Researcher: The surface in question is a helical face and its neighbouring strand on a bacterial RelE/StbE-family mRNA interferase toxin. The binder is a nanobody, and both chains are numbered sequentially.

Target: MAAYRVVLTPAAERQLAKMPHQAREMVAAVLVALGTNPRPTGCIKLSGTEDLWRIRVRQYRVIYQILDAELIVTIVKVGDRKDVYR

Starting binder: EVQLVESGGGLVQAGGSLRLFCAASGFPLGGAIMAWLRQAPGKRREWVALIASFGFQFYADSVKDRFTISRDNAKNTVSLQMNSLKPEDTAIYFCARFKYFTPDLWGQGTQVTVSS

A model of the two together, with the target as the first chain:
């Protein structure tokens, strides 16, 4: 059965690596879930160019793209809500 | 040598409850992200619930408020309490260990059948 492959941009990898260990684990758990359902409750489609989506994980935000044809979810940014939109 | 073994599956009437258990051997559960996934005939395997090493829990929308994942570090088990079961919950349920975003250990699964 096909599931989405979850990939991170270099920026998202650096952002995830900077998080405290527990926050990193919470985000990782949500990224696992996005691989099987990229549009869970609580996700929001962001306005703008490409199909960008957001999901909240406590005070953190995950910004991602969904490529349904390729079955890829690309994690674009990860961070505290005050930092992720900068 | 490391393995996950699920148990507790069976046949249950709609509206009923069932508790699944996942026993880990060869590694401590407390250091891992653990999840329950399920696969119905003809459908993709989908995640159901997961629990982080420090206890953060996250659920699929379809089971939120009906299912509860928990971990018992003393018994080295993860369990899934399933309440208000629906025929749509019929599936093989799998326990899995995740390293970051990749499952690296699976159980063989336990069948749950919900009749109307």
């Amino acid at each position: 059965m096909a599931a989405y492959r979850v990939v991170l941009t270099p920026a998202a990898e650096r952002q995830l690596a900077k998080m405290p260990h527990q926050a990193r684990e919470m985000v990782a758990a949500v990224l696992v879930a996005l691989g099987t359902n990229p549009r869970p409750t609580g996700c929001i489609k962001l306005s703008g160019t490409e199909d960008l989506w957001r999901i909240r994980v406590r005070q953190y935000r995950v910004i991602y793209q969904i490529l349904d044809a390729e079955l890829i979810v690309t994690i674009v940014k990860v961070g505290d809500r005050k930092d992720v939109y900068r | 040598e490391v393995q996950l073994v699920e148990s507790g599956g069976g046949l249950v009437q709609a509206g009923g409850s069932l508790r699944l258990f996942c026993a880990a051997s060869g590694f401590p559960l407390g250091g891992a992200i653990m999840a329950w996934l399920r696969q119905a005939p003809g459908k993709r395997r989908e995640w159901v619930a997961l629990i982080a090493s420090f206890g953060f829990q996250f659920y699929a929308d379809s089971v939120k408020d009906r299912f509860t994942i928990s971990r018992d570090n003393a018994k080295n088990t993860v369990s899934l309490q399933m309440n208000s079961l629906k025929p749509e919950d019929t599936a093989i349920y799998f326990c899995a260990r995740f390293k970051y975003f990749t499952p690296d250990l699976w159980g063989q699964g336990t069948q749950v059948t919900v009749s109307s």

Modeller: All structures and binding effects here come from computation, not measurement. The starting binder has no reliable pose. Each mutant builds on the best design so far, the incumbent.

Researcher: Do glycine 31 to aspartate and phenylalanine 98 to tyrosine make it bind better?

Modeller: Yes, predicted binding rises greatly, making this the incumbent. A pose emerges with Tyr98 in CDR3 against target Val32. Asp31 in CDR1 makes no lasting contact, but neither edit can be credited alone.

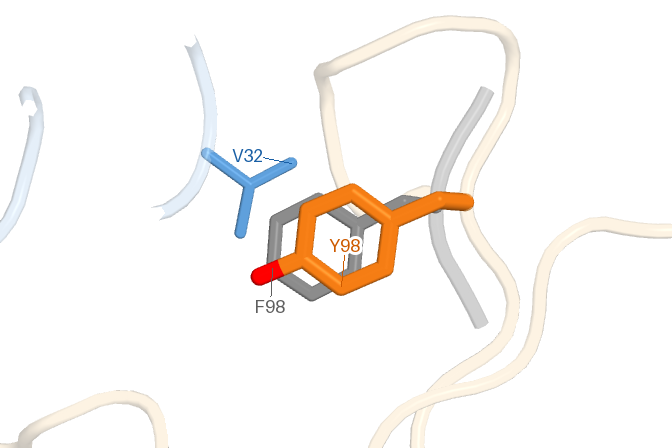
Phenylalanine 98 to tyrosine beside Val32, with the old side chain gray, the new orange and target residues blue. Only one of the repeated predictions is pictured each time, with dashes for its possible hydrogen bonds; the text follows the consensus of the predictions, so the two can differ.

Researcher: Do alanine 52 to isoleucine and phenylalanine 54 to glycine, in CDR2, enhance binding?

Modeller: No, they sharply reduce modelled binding, leaving no dependable pose. Ala52 touches target Glu25, and Phe54 covers target Gln22, Glu25 and Met26. Losing the ring while adding a branched neighbour may spoil that fit.

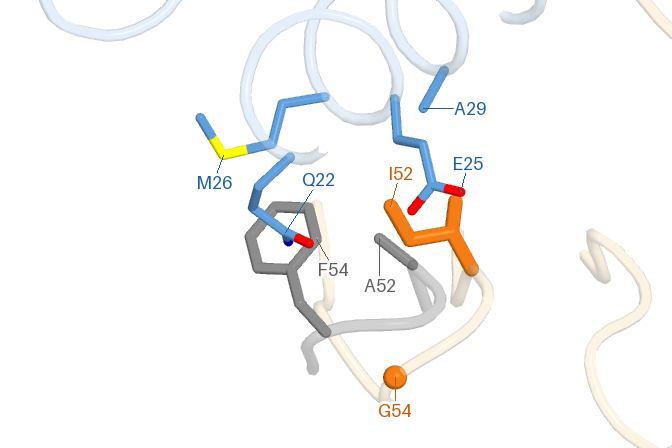
Alanine 52 to isoleucine and phenylalanine 54 to glycine near target Gln22, Glu25 and Met26.

Researcher: What's the verdict on phenylalanine 54 to leucine, tyrosine 100 to histidine and phenylalanine 101 to arginine?

Modeller: Unfavorable: much weaker predicted binding, with no clear pose. In the incumbent's CDR3, Tyr100 meets target Leu16 and Arg24, while Phe101 occupies target Val6, Leu8, Ala28 and Leu31. That greasy patch probably suits arginine poorly, though the other edits may contribute.

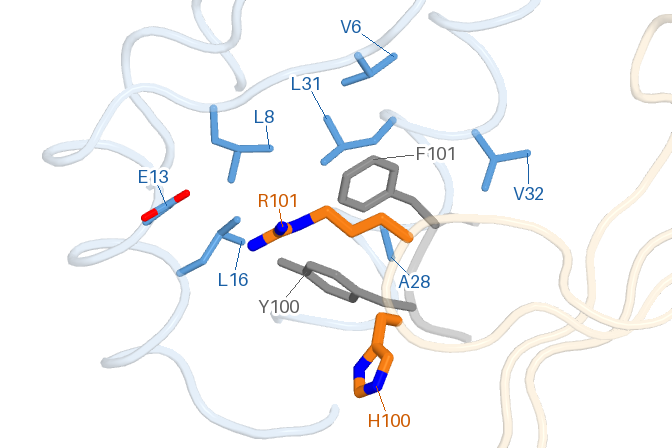
Tyrosine 100 to histidine and phenylalanine 101 to arginine, overlaid on the earlier pose near target Leu8 and Leu16.

Researcher: Does tyrosine 100 to methionine push affinity up or down?

Modeller: Up, by prediction, and the edit stays. Met100 keeps target Arg24 and trades Leu16 for Ala28. A flexible, nonpolar chain may fit the helix better than a ring.

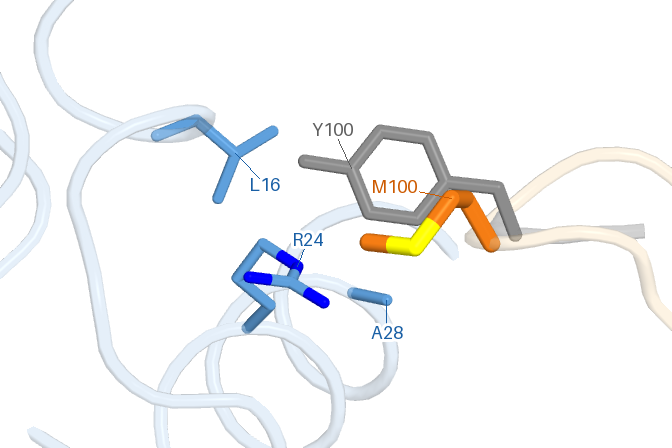
Tyrosine 100 to methionine with target Leu16, Arg24 and Ala28.

Researcher: Are serine 53 to aspartate, phenylalanine 54 to serine and threonine 102 to asparagine an improvement or a regression?

Modeller: A computed improvement, and the new incumbent. Position 53 loses its hydrogen bonds to target His21 and Glu25, while Ser54 replaces ring packing with a hydrogen bond to Glu25. Unlike the unengaged threonine, Asn102 in CDR3 lies against target Arg5 and Val6, bonding to the Val6 backbone. The pose also shifts, so the cause is hard to assign.

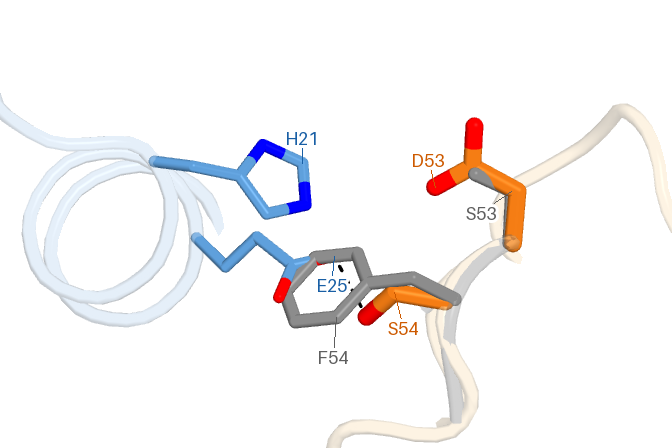
Serine 53 to aspartate and phenylalanine 54 to serine near target His21 and Glu25, with the old binder overlaid on the new pose.

Researcher: Do phenylalanine 56 to serine and phenylalanine 101 to tyrosine improve binding?

Modeller: Yes, predicted binding goes up, and both carry forward. In CDR2, position 56 swaps packing against target Glu25 and Met26 for a hydrogen bond to Glu25, a natural partner for a hydroxyl. Binder Phe58 now covers both residues. Tyr101 keeps the hydrophobic patch, apart from target Val32.

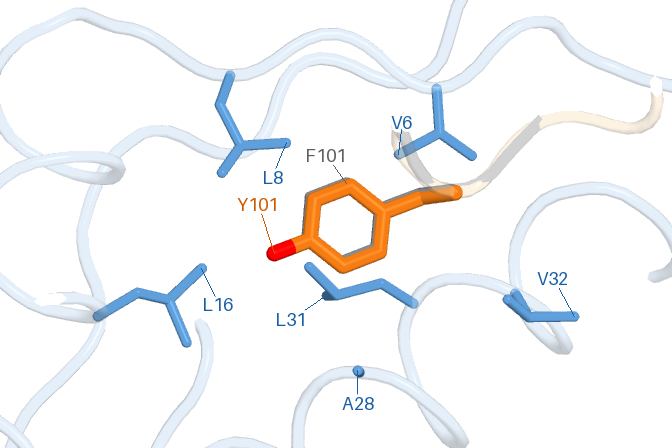
Phenylalanine 101 to tyrosine among target Val6, Leu8 and Leu31.

Researcher: Do alanine 52 to threonine and tyrosine 101 to arginine enhance binding?

Modeller: No, modelled binding falls steeply. Thr52 turns a glancing contact with target Glu25 into a hydrogen bond. Arg101 forms a salt bridge with target Glu13 but loses Val6, Leu16 and Ala28. The polar gains apparently cannot repay the lost packing.

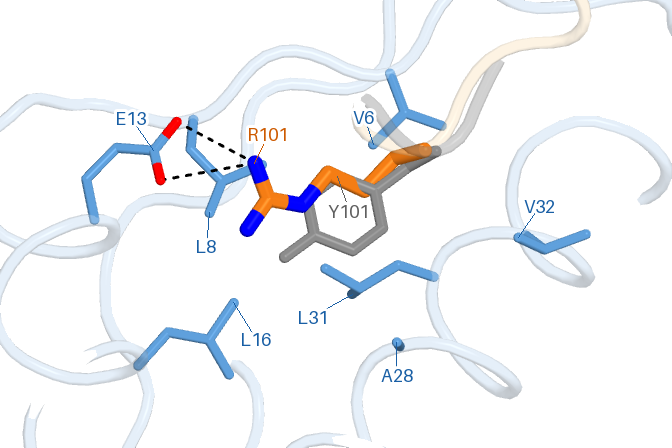
Tyrosine 101 to arginine with target Val6, Leu8 and Glu13.

Researcher: What's the verdict on phenylalanine 58 to tyrosine, tyrosine 101 to leucine and asparagine 102 to proline?

Modeller: Strongly unfavorable in the predictions, with no trustworthy pose. The edits disturb Phe58's CDR2 seat on target Glu25, Met26 and Ala29, along with both CDR3 contacts on the strand. Proline cannot donate Asn102's hydrogen bond, which may be part of the cost.

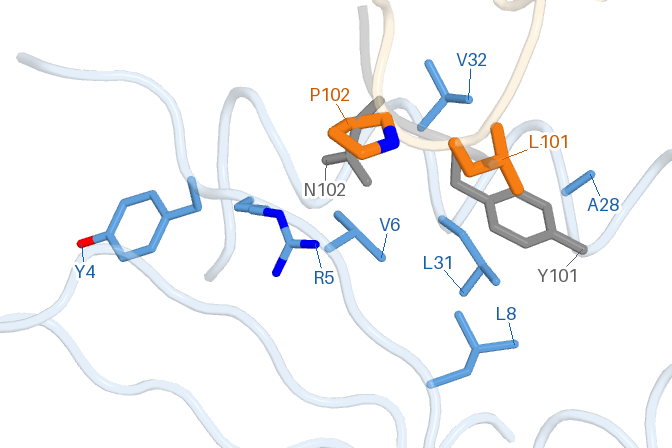
Tyrosine 101 to leucine and asparagine 102 to proline, overlaid on the earlier pose near target Arg5, Val6 and Leu8.

Researcher: Do alanine 52 to arginine, serine 56 to leucine and tyrosine 101 to isoleucine move affinity up or down?

Modeller: Far down, as modelled. Arg52 gains a salt bridge to target Glu25, but Leu56 loses the hydrogen bond there. Ile101 drops target Leu16 and Ala28 while adding Val32, perhaps filling the patch less well than a ring.

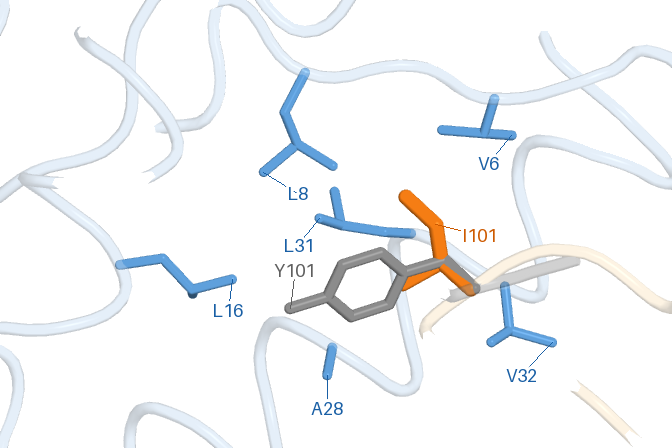
Tyrosine 101 to isoleucine with target Leu16, Ala28 and Val32.

Researcher: Isoleucine 33 to tryptophan with alanine 52 to leucine: improvement or regression?

Modeller: A predicted improvement, which becomes the incumbent. Where Ile33 in CDR1 has no stable contact, Trp33 reaches target Ala28 and Val32. Leu52 rests against target Glu25, which alanine only grazes. Both larger side chains plausibly fill spare room.

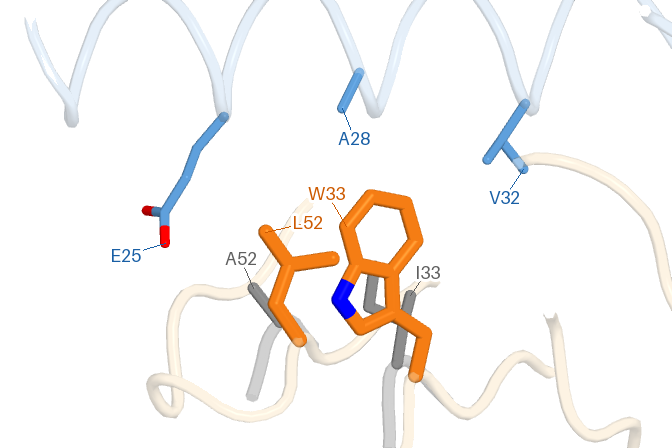
Isoleucine 33 to tryptophan and alanine 52 to leucine with target Glu25, Ala28 and Val32.

Researcher: Do phenylalanine 58 to tryptophan and tyrosine 101 to leucine make it bind better?

Modeller: No, this mutant is expected to bind worse. Both positions keep the same target partners, so the contacts don't explain the loss.

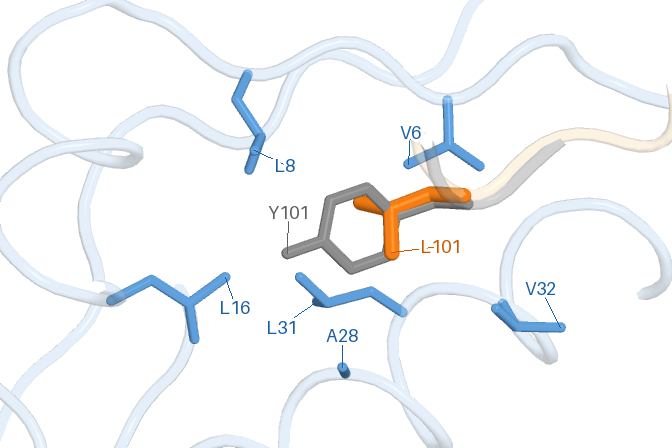
Tyrosine 101 to leucine among target Val6, Leu8 and Leu31.

Researcher: Do leucine 50 to serine, serine 56 to arginine and phenylalanine 58 to methionine enhance binding?

Modeller: No, they greatly reduce computed binding. In CDR2, Ser50 loses leucine's hold on target Ala29 and Val32, and Met58 leaves target Glu25. Arg56 forms a salt bridge to that glutamate, seemingly too little to offset the thinner packing.

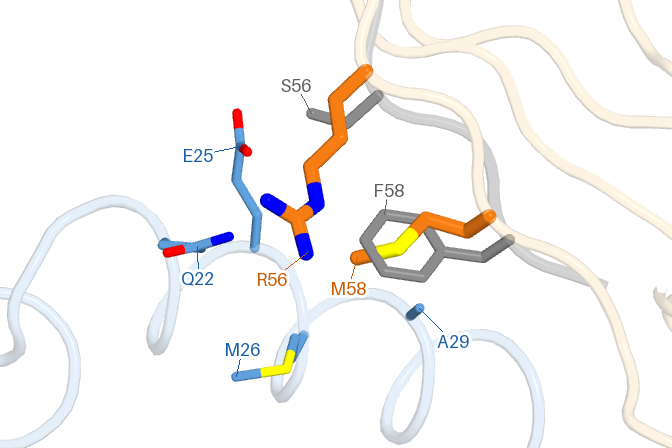
Serine 56 to arginine and phenylalanine 58 to methionine near target Glu25, Met26 and Ala29.

Researcher: What's the verdict on serine 54 to glycine and asparagine 102 to leucine?

Modeller: Unfavorable: far weaker predicted binding. Their hydrogen bonds to target Glu25 and the Val6 backbone vanish. Binder Asp53 also sits close to Glu25, where like charges probably repel.

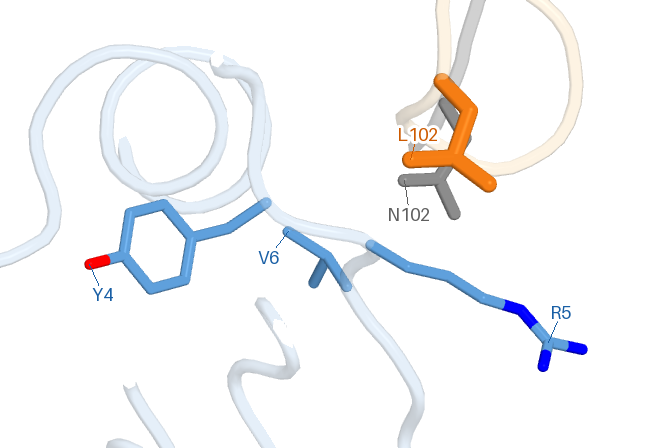
Asparagine 102 to leucine beside target Tyr4, Arg5 and Val6.

Researcher: Which way do leucine 52 to histidine and asparagine 102 to serine push affinity?

Modeller: Sharply down, by prediction. His52 still meets target Glu25, and Ser102 retains the backbone bond but stops packing against target Val6. Binder Leu50 also loses target Val32. The hydrogen bond alone may be insufficient.

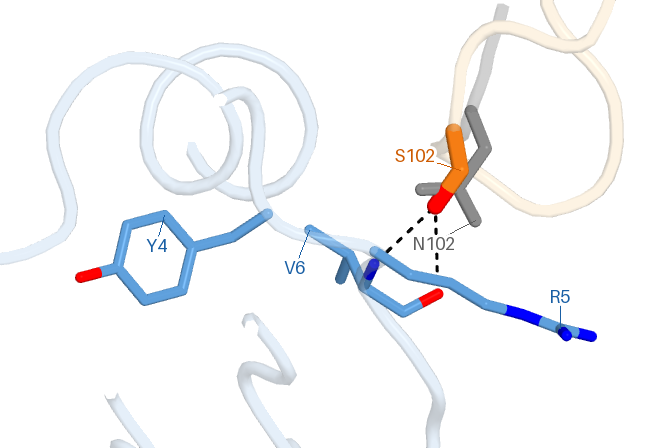
Asparagine 102 to serine beside target Tyr4, Arg5 and Val6.

Researcher: Are serine 54 to alanine, phenylalanine 58 to methionine and asparagine 102 to glycine an improvement or a regression?

Modeller: A large modelled regression, without a credible pose. The side chains bonding to target Glu25 and Val6 go, as does the ring over target Met26. Their individual costs are unclear.

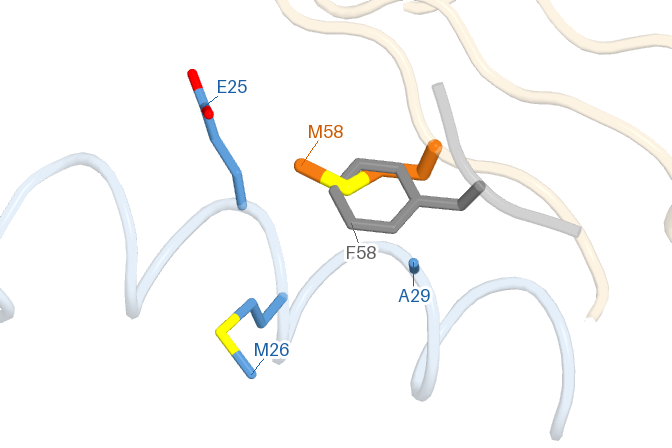
Phenylalanine 58 to methionine with target Glu25, Met26 and Ala29.

Researcher: Do serine 54 to arginine and asparagine 102 to isoleucine improve binding?

Modeller: No, predicted binding is worse. Arg54 bonds to target His21 instead of Glu25. Ile102 still lies against target Arg5 and Val6 but lacks the backbone bond, suggesting that packing alone also falls short.

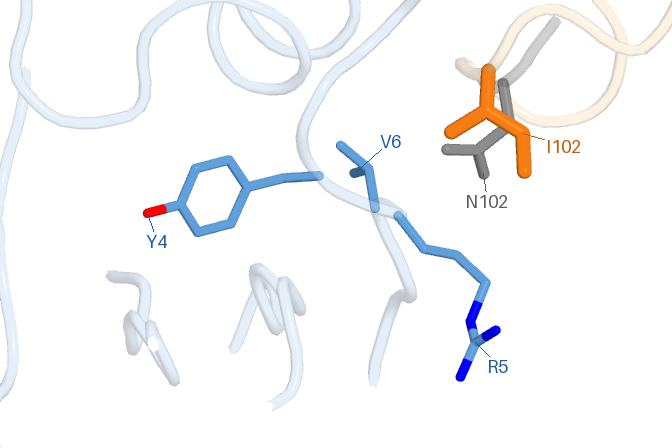
Asparagine 102 to isoleucine beside target Tyr4, Arg5 and Val6.

Researcher: Do leucine 52 to phenylalanine and serine 56 to arginine enhance binding?

Modeller: No, computed binding is about the same, so the incumbent stays. Phe52 adds target Ala28 and Ala29. Arg56 replaces serine's bond to target Glu25 with a salt bridge and bonds to the target's Gln22 backbone. The contacts don't explain why these additions bring no gain.

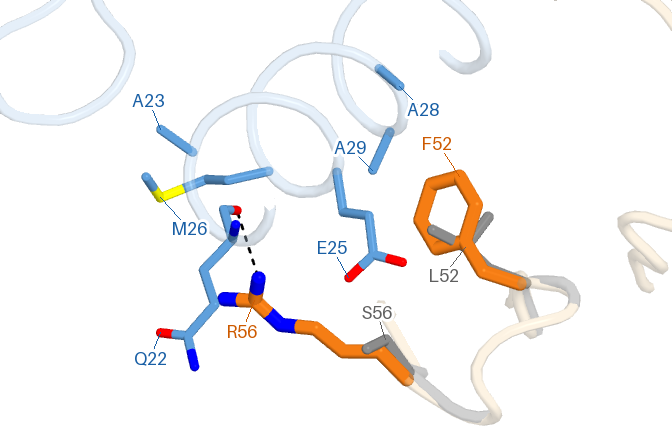
Leucine 52 to phenylalanine and serine 56 to arginine near target Gln22, Glu25 and Ala29.

Researcher: Which design is best overall?

Modeller: The mutant that introduces Trp33 and Leu52, predicted to bind far better than the start, with a confidently modelled interface: EVQLVESGGGLVQAGGSLRLFCAASGFPLGDAWMAWLRQAPGKRREWVALILDSGSQFYADSVKDRFTISRDNAKNTVSLQMNSLKPEDTAIYFCARYKMYNPDLWGQGTQVTVSS

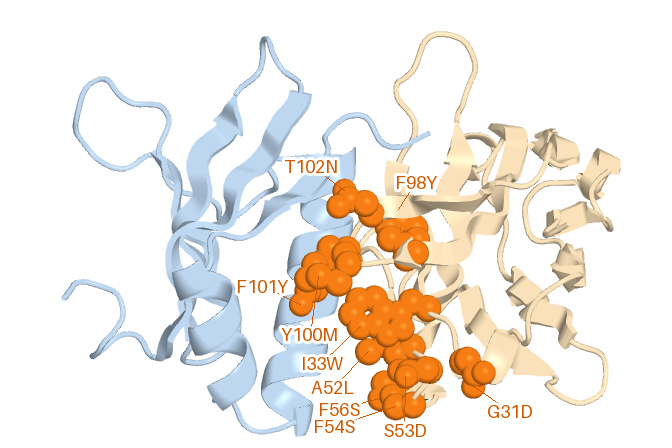
The final complex, with the target pale blue, the binder pale orange and side chains changed from the start as orange spheres.

Researcher: What does this target want from a binder?

Modeller: The predictions favor an aromatic ring at binder position 101, over target Val6, Leu8, Ala28, Leu31 and Val32, and asparagine at 102 to both pack against the strand and bond to its backbone. Small hydroxyl side chains at 54 and 56 suit target Glu25, though arginine at 56 is tolerated alongside Phe52. Bulky binder residues Trp33, Leu50, Leu52, Phe58 and Tyr98 cover the helix, while framework Arg44 and Trp47 hold target Thr36.

The predictions disfavor mutants with charged or aliphatic residues at 101, replacements for Asn102 or Ser54, or reduced packing at 50 and 58. Those warnings are inferred from combined edits, but no mutant with a new salt bridge improves predicted binding.